Client: The target is small archaeal modifier protein 2, from Halobacteria.

Target sequence: MNVVVEVAGEDAREVTLPADATYDDLLEAVDRSKHEATALVDGQPVPADAPVDADAVTVLQLVKGG

Starting minibinder: SAAMRAFLRQGLNFIADDFDEALASGSLRRARQAVEDAKINIRKLLKVAREAGEYRLARRFEREAQRLVREFERAVRRMAQ

Folding the sequences together gives this model.
């Protein structure tokens, strides 16, 4: 499946994921750790182990080291 | 919601872990950086909660975050003596 992902104010990009992918898999595909980043769908945080069932996802990135 | 509560808890834990690392380093520069990072992260987390309409959770998070920051600032003052 193809999902549009926007990370930390970067331009959105299209990511190809397996049909059974979770939000953990989405975060890994964009090189982000679930320990410092969270997927948002329509402004709502989603559980990292939930299946991806959205066509657009925003990733919120926390800051460490400026 | 349960997802929002978990999200805010994760954010607090991330900030607390950075504070613990800063104190362990013994560096005032590192401690000042951790405070500035925490302010940015708290703003980001509050924005998500408020825009989602989770005002009760946002207020609870804000109180907890402020307490965490105050405790850290006291520890930094002790480190600087």
């Amino acid at each position: 499946m193809n999902v549009v992902v926007e990370v930390a104010g970067e331009d959105a990009r299209e990511v190809t994921l397996p049909a059974d992918a979770t939000y953990d898999d989405l975060l890994e595909a964009v090189d982000r750790s679930k320990h410092e980043a969270t997927a948002l769908v329509d402004g709502q945080p989603v559980p990292a182990d939930a299946p991806v069932d959205a066509d657009a996802v925003t990733v919120l990135q926390l800051v460490k080291g400026g | 919601s349960a997802a929002m509560r978990a999200f805010l808890r994760q954010g607090l834990n991330f900030i607390a872990d950075d504070f613990d690392e800063a104190l362990a380093s013994g560096s005032l520069r590192r401690a000042r950086q951790a405070v500035e990072d925490a302010k940015i992260n708290i703003r980001k987390l509050l924005k998500v909660a408020r825009e989602a309409g989770e005002y009760r959770l946002a207020r609870r998070f804000e109180r907890e975050a402020q307490r965490l920051v105050r405790e850290f600032e006291r520890a930094v003052r002790r480190m600087a003596q």

Consultant: However plausible they seem, the structures and binding effects discussed here are all predictions, not measurements.

Client: What does F7M+N41Y do to the starting binder?

Consultant: It ranks worse, so the starting design remains the template that mutations build on. N41 hydrogen-bonds to the backbone of target V63, whereas the bulky tyrosine rests against target Q61 and L62 without that bond. M7 keeps target T38 and P45 but loses L60, and binder F14 loses target L62 through K64. Either mutation could be responsible.

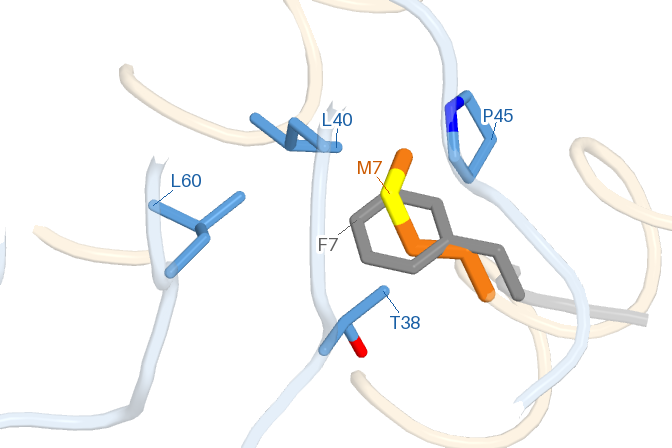
F7M is shown with the old side chain gray, the new one orange, and target T38, L40, P45 and L60 blue. In every panel, a dashed line is a polar contact in that particular model; the discussion ignores those that don't recur across predictions.

Client: What about D37L+L45V, both in helix 2?

Consultant: Predicted affinity is higher, and this becomes the template. L37 gives up aspartate's hydrogen bonds to the backbone of target G65 and G66 but stays against V63 and K64, whose hydrocarbon portions may suit leucine better. The shorter V45 only grazes target L62. Binder A3 now reaches target V46 and P47, and binder D18 bonds to the target's G65 backbone. Neither mutation can be credited alone.

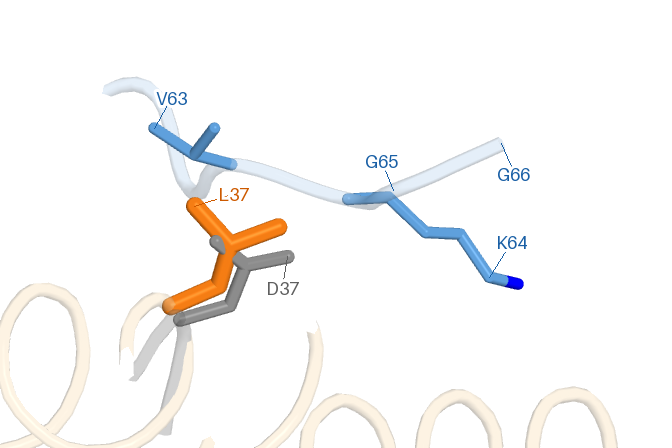
D37L appears beside target V63, K64, G65 and G66.

Client: How does M4Q+K44R fare?

Consultant: It scores below the template. In helix 1, Q4 stays on target P45 and adds a hydrogen bond to target Q44. In helix 2, R44 keeps the bond to target Q61's backbone but leaves L60, while binder N41 loses its packing against target V63. The added polar contact may not repay the lost packing.

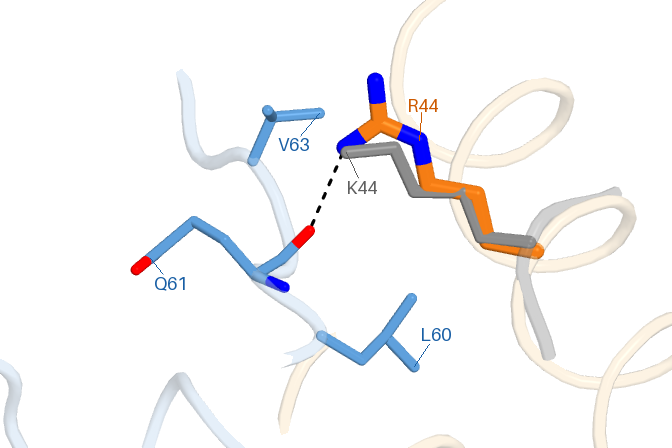
K44R is drawn with target L60, Q61 and V63.

Client: And F7M+F14H, in helix 1?

Consultant: The pair is predicted to be harmless but no better, so the template stays. M7 covers target T38, P45 and L60 as phenylalanine does. H14 still lies against target E36, L62 and K64, and trades packing on V63 for a hydrogen bond to its backbone. Preserving most of the footprint may explain the tie.

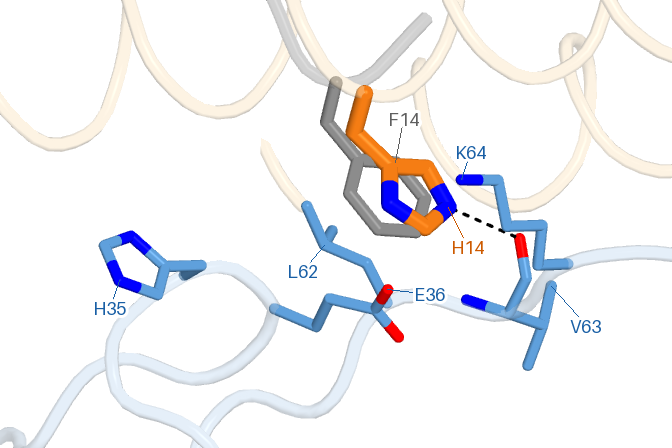
F14H is shown among target H35, E36, L62, V63 and K64.

Client: What happens with M4I+D18S?

Consultant: That trial ranks worse. I4 touches target P45 just as methionine does. D18, further along helix 1, lies against target K64 and bonds to the G65 backbone, but the short serine hardly reaches K64 and lacks the bond. Binder R30 also lets go of G65, suggesting a looser hold on the target's C-terminal tail.

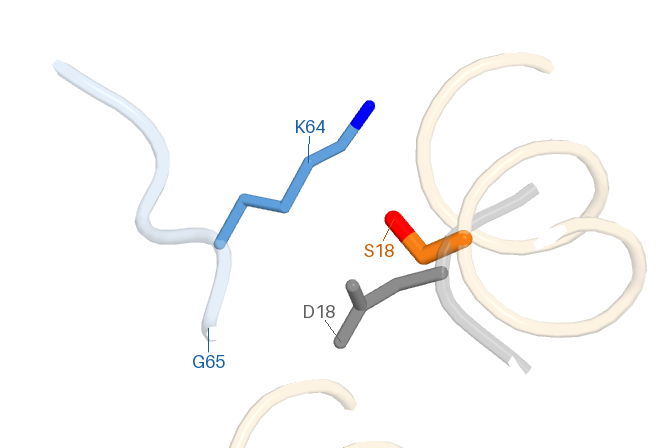
D18S appears with target K64 and G65.

Client: What comes of D17I+E21R?

Consultant: Predicted affinity is about the same, and the template is kept. D17 only brushes target K64, and isoleucine makes no lasting contact. E21 forms a salt bridge with that lysine, whereas arginine puts a positive charge beside it. The contacts don't explain why this is tolerated, though exposed salt bridges often contribute little.

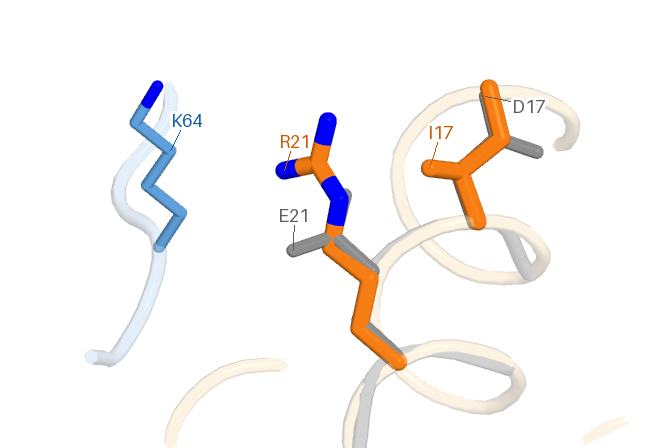
E21R and D17I are drawn with target K64.

Client: How about F7L+R30E?

Consultant: This pair is predicted to be harmful. L7 retains target T38, P45 and L60. In helix 2, R30 lies along target G65 and G66 and bonds to the G65 backbone, while glutamate finds no stable partner. Binder D18 and Q33 lose their bonds to the tail too. An acid may be unwelcome near the target's terminal carboxylate, though leucine could share the blame.

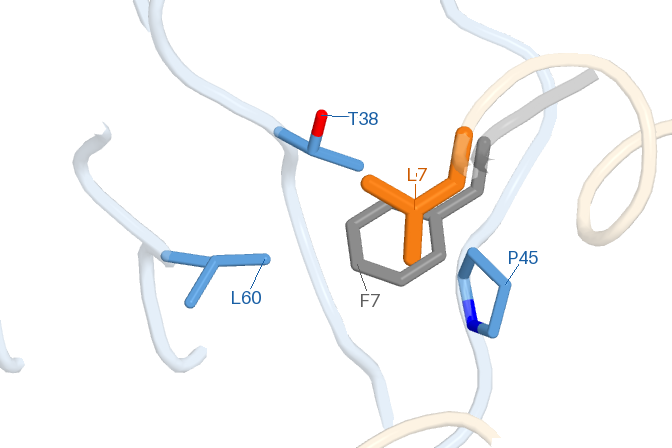
F7L is shown against target T38, P45 and L60.

Client: Where does M4Q+L37S land?

Consultant: It scores below the template. Q4 again hydrogen-bonds to target Q44. S37 keeps target V63 and replaces leucine's packing on K64 with bonds to the K64 and G65 backbone. New hydrogen bonds must repay the cost of shedding water, and these may not. Both trials containing M4Q fall short, so serine's part is uncertain.

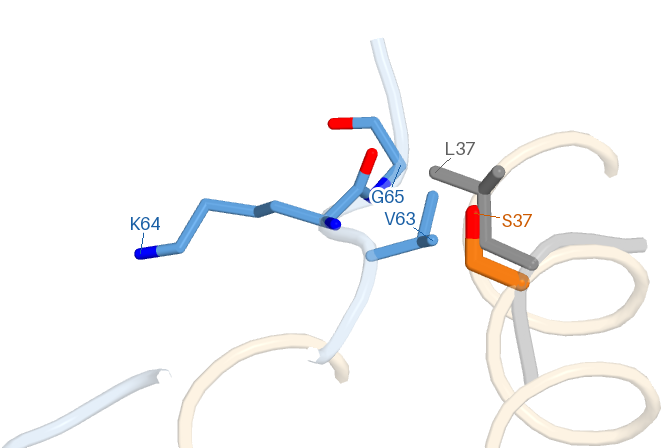
L37S appears beside target V63, K64 and G65.

Client: What is the effect of F14A+Q33K?

Consultant: Predicted affinity is far lower. F14 spans target E36, L62, V63 and K64, whereas alanine scarcely reaches L62, probably leaving a gap. In helix 2, K33 loses glutamine's bond to the target's G66 backbone, and binder R30 loses its bond to target G65. Lost packing and a looser tail may both contribute.

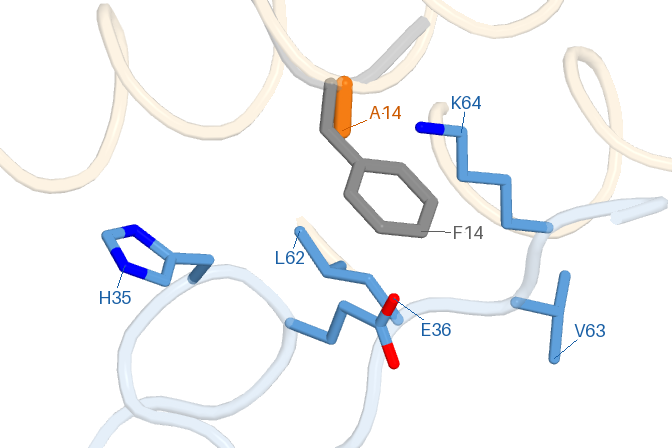
F14A is drawn with target H35, E36, L62, V63 and K64.

Client: And A3G+Q33M?

Consultant: It ranks worse. A3, near the start of helix 1, sits against target V46 and P47. Glycine has no methyl group to offer, merely skims P45, and tends to destabilize helices. M33 cannot reproduce glutamine's bond to target G66 and makes only glancing contact with the tail. Either loss could matter.

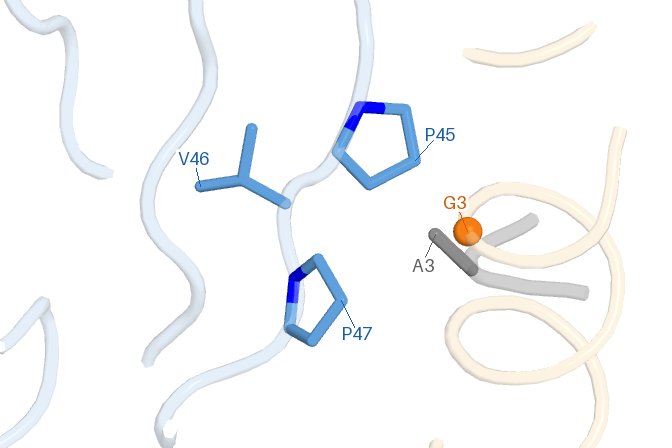
A3G is shown near target P45, V46 and P47.

Client: What does F7L+K44I give?

Consultant: It scores far below the template. L7 again keeps phenylalanine's partners. I44 still touches target L60 but has no amine to bond with the Q61 backbone, and binder D18, R30 and Q33 all lose their bonds to the tail. Since F7L+R30E falls less, K44I appears costlier than R30E alongside L7.

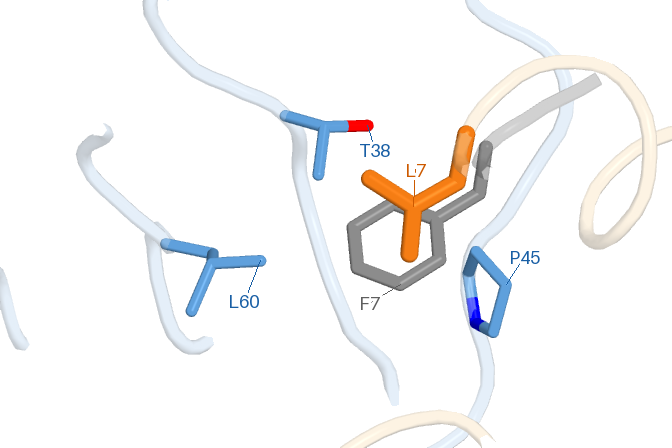
F7L appears with target T38, P45 and L60.

Client: How does F7M+F14L compare?

Consultant: The pair is predicted to be helpful, and it joins D37L+L45V in the template. M7 holds target T38, P45 and L60, while L14 keeps target E36, L62 and K64 but not V63. Binder Q10 gains contact with target H35 and a bond to the A37 backbone. This design differs from the F7M+F14H variant only at position 14, so leucine outdoes histidine there, perhaps because it better suits the nonpolar surface around target L62.

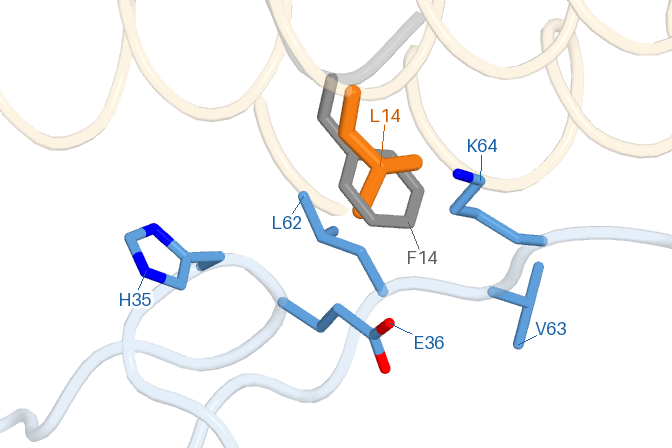
F14L is shown among target H35, E36, L62, V63 and K64.

Client: What about Q10D+D18F on that template?

Consultant: It ranks much worse. In helix 1, Q10 hydrogen-bonds to target T38 and the backbone of K34 and A37, while the shorter, charged aspartate holds none of them. F18 lies against target V63 and K64 but forfeits the G65 bond, and binder E21 loses its salt bridge. Losing Q10's network is a plausible cause, though it isn't isolated.

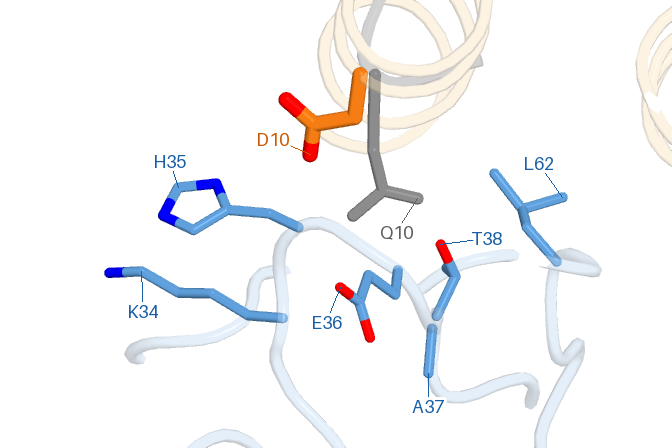
Q10D is drawn with target K34 through T38 and L62.

Client: And R30E+N41M?

Consultant: Predicted affinity is much lower. E30 loses arginine's hold on target G65. M41 stays against target L62 but lacks the amide that bonds to the V63 backbone. Binder Q10 also trades its bonds to target A37 and T38 for one to H35. Nonpolar contact seems a poor substitute for these backbone bonds.

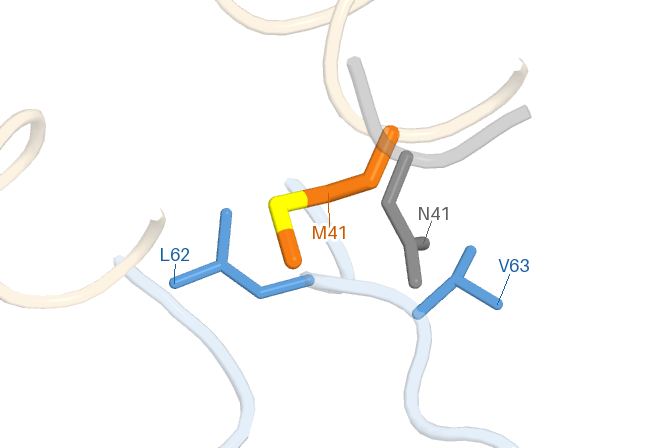
N41M appears beside target L62 and V63.

Client: What happens with M4F+M7I?

Consultant: It is predicted to be very harmful. Position 4 moves from target P45 to L40 and G43, and I7 keeps only P45, losing T38 and L60. The binder appears to shift, bringing its K47 and E51 near target E6. A large ring and a beta-branched side chain may fit poorly where two flexible methionines sit.

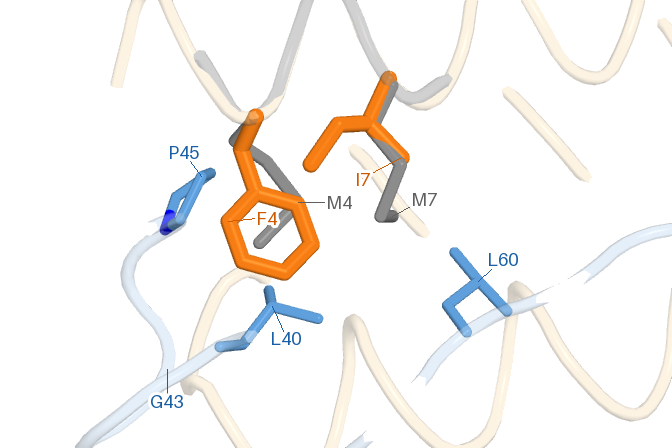
M7I and M4F are shown with target L40, G43, P45 and L60, the old binder overlaid on the new pose.

Client: How does M4I+R30V do?

Consultant: It scores far below the template. I4 still meets target P45, but valine lacks the reach and hydrogen-bond donors that R30 offers target G65. Binder Q33 also loses its bond to target G66. That points toward the tail, although M4I appears in an earlier losing trial and may contribute.

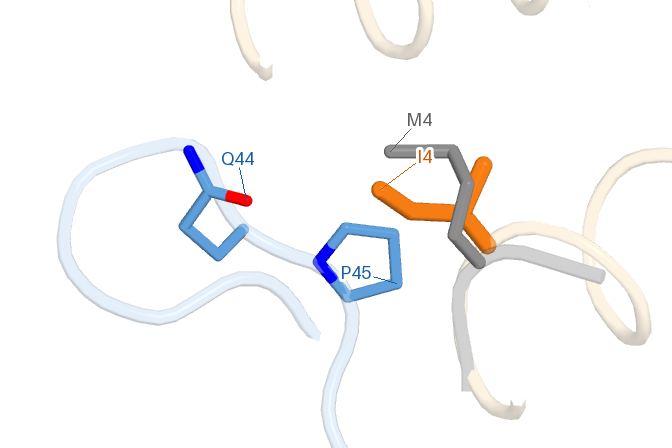
M4I is drawn with target Q44 and P45.

Client: What about L14E+N41R?

Consultant: It ranks far worse. No reliable bound arrangement emerges, so the new contacts are unknown. In the template, L14 and N41 both lie against target L62, and N41 bonds to the V63 backbone. Placing charges against that nonpolar stretch is plausibly costly.

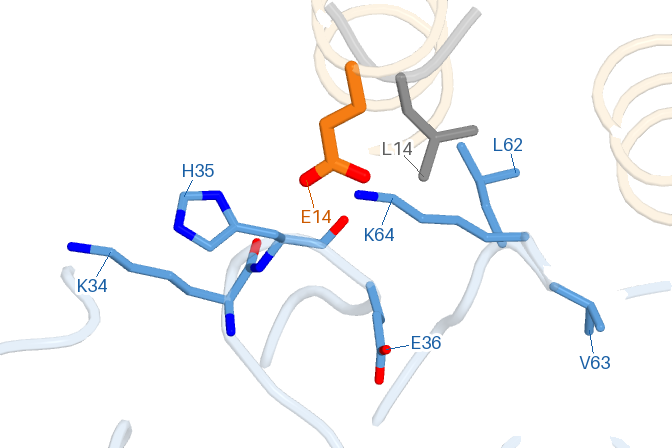
L14E appears with target K34, H35, E36, L62, V63 and K64.

Client: Which design is best overall?

Consultant: The template carrying F7M+F14L+D37L+L45V, which ranks better than the start and has a confidently predicted interface.

Final sequence: SAAMRAMLRQGLNLIADDFDEALASGSLRRARQAVELAKINIRKVLKVAREAGEYRLARRFEREAQRLVREFERAVRRMAQ

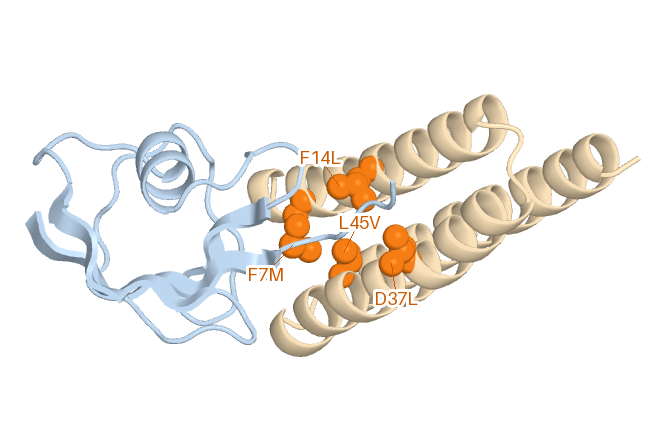
The whole final complex shows the target in pale blue, the binder in pale orange, and the side chains changed from the start as orange spheres.

Client: So what does this target want from a binder?

Consultant: The predictions favor medium-sized nonpolar side chains on two patches. Binder A3, M4 and M7 cover the area around target P45, with M7 reaching T38 and L60 and binder V48 meeting target L40 and L60. Binder L14 and L37 cover the target's L62 to K64 stretch.

They also favor polar side chains that reach the target's backbone: binder Q10 to target K34 and A37, binder K44 to target Q61, binder N41 to target V63, and binder D18, R30 and Q33 to the terminal glycines. Binder positions 17 and 21 look tolerant.

Because the mutations come in pairs, the warnings are inferences. The predictions argue against shrinking binder positions 3 or 14 to glycine or alanine, putting charges at 14 and 41, replacing both methionines with stiffer shapes, or trading those backbone-bonding side chains for nonpolar or acidic ones.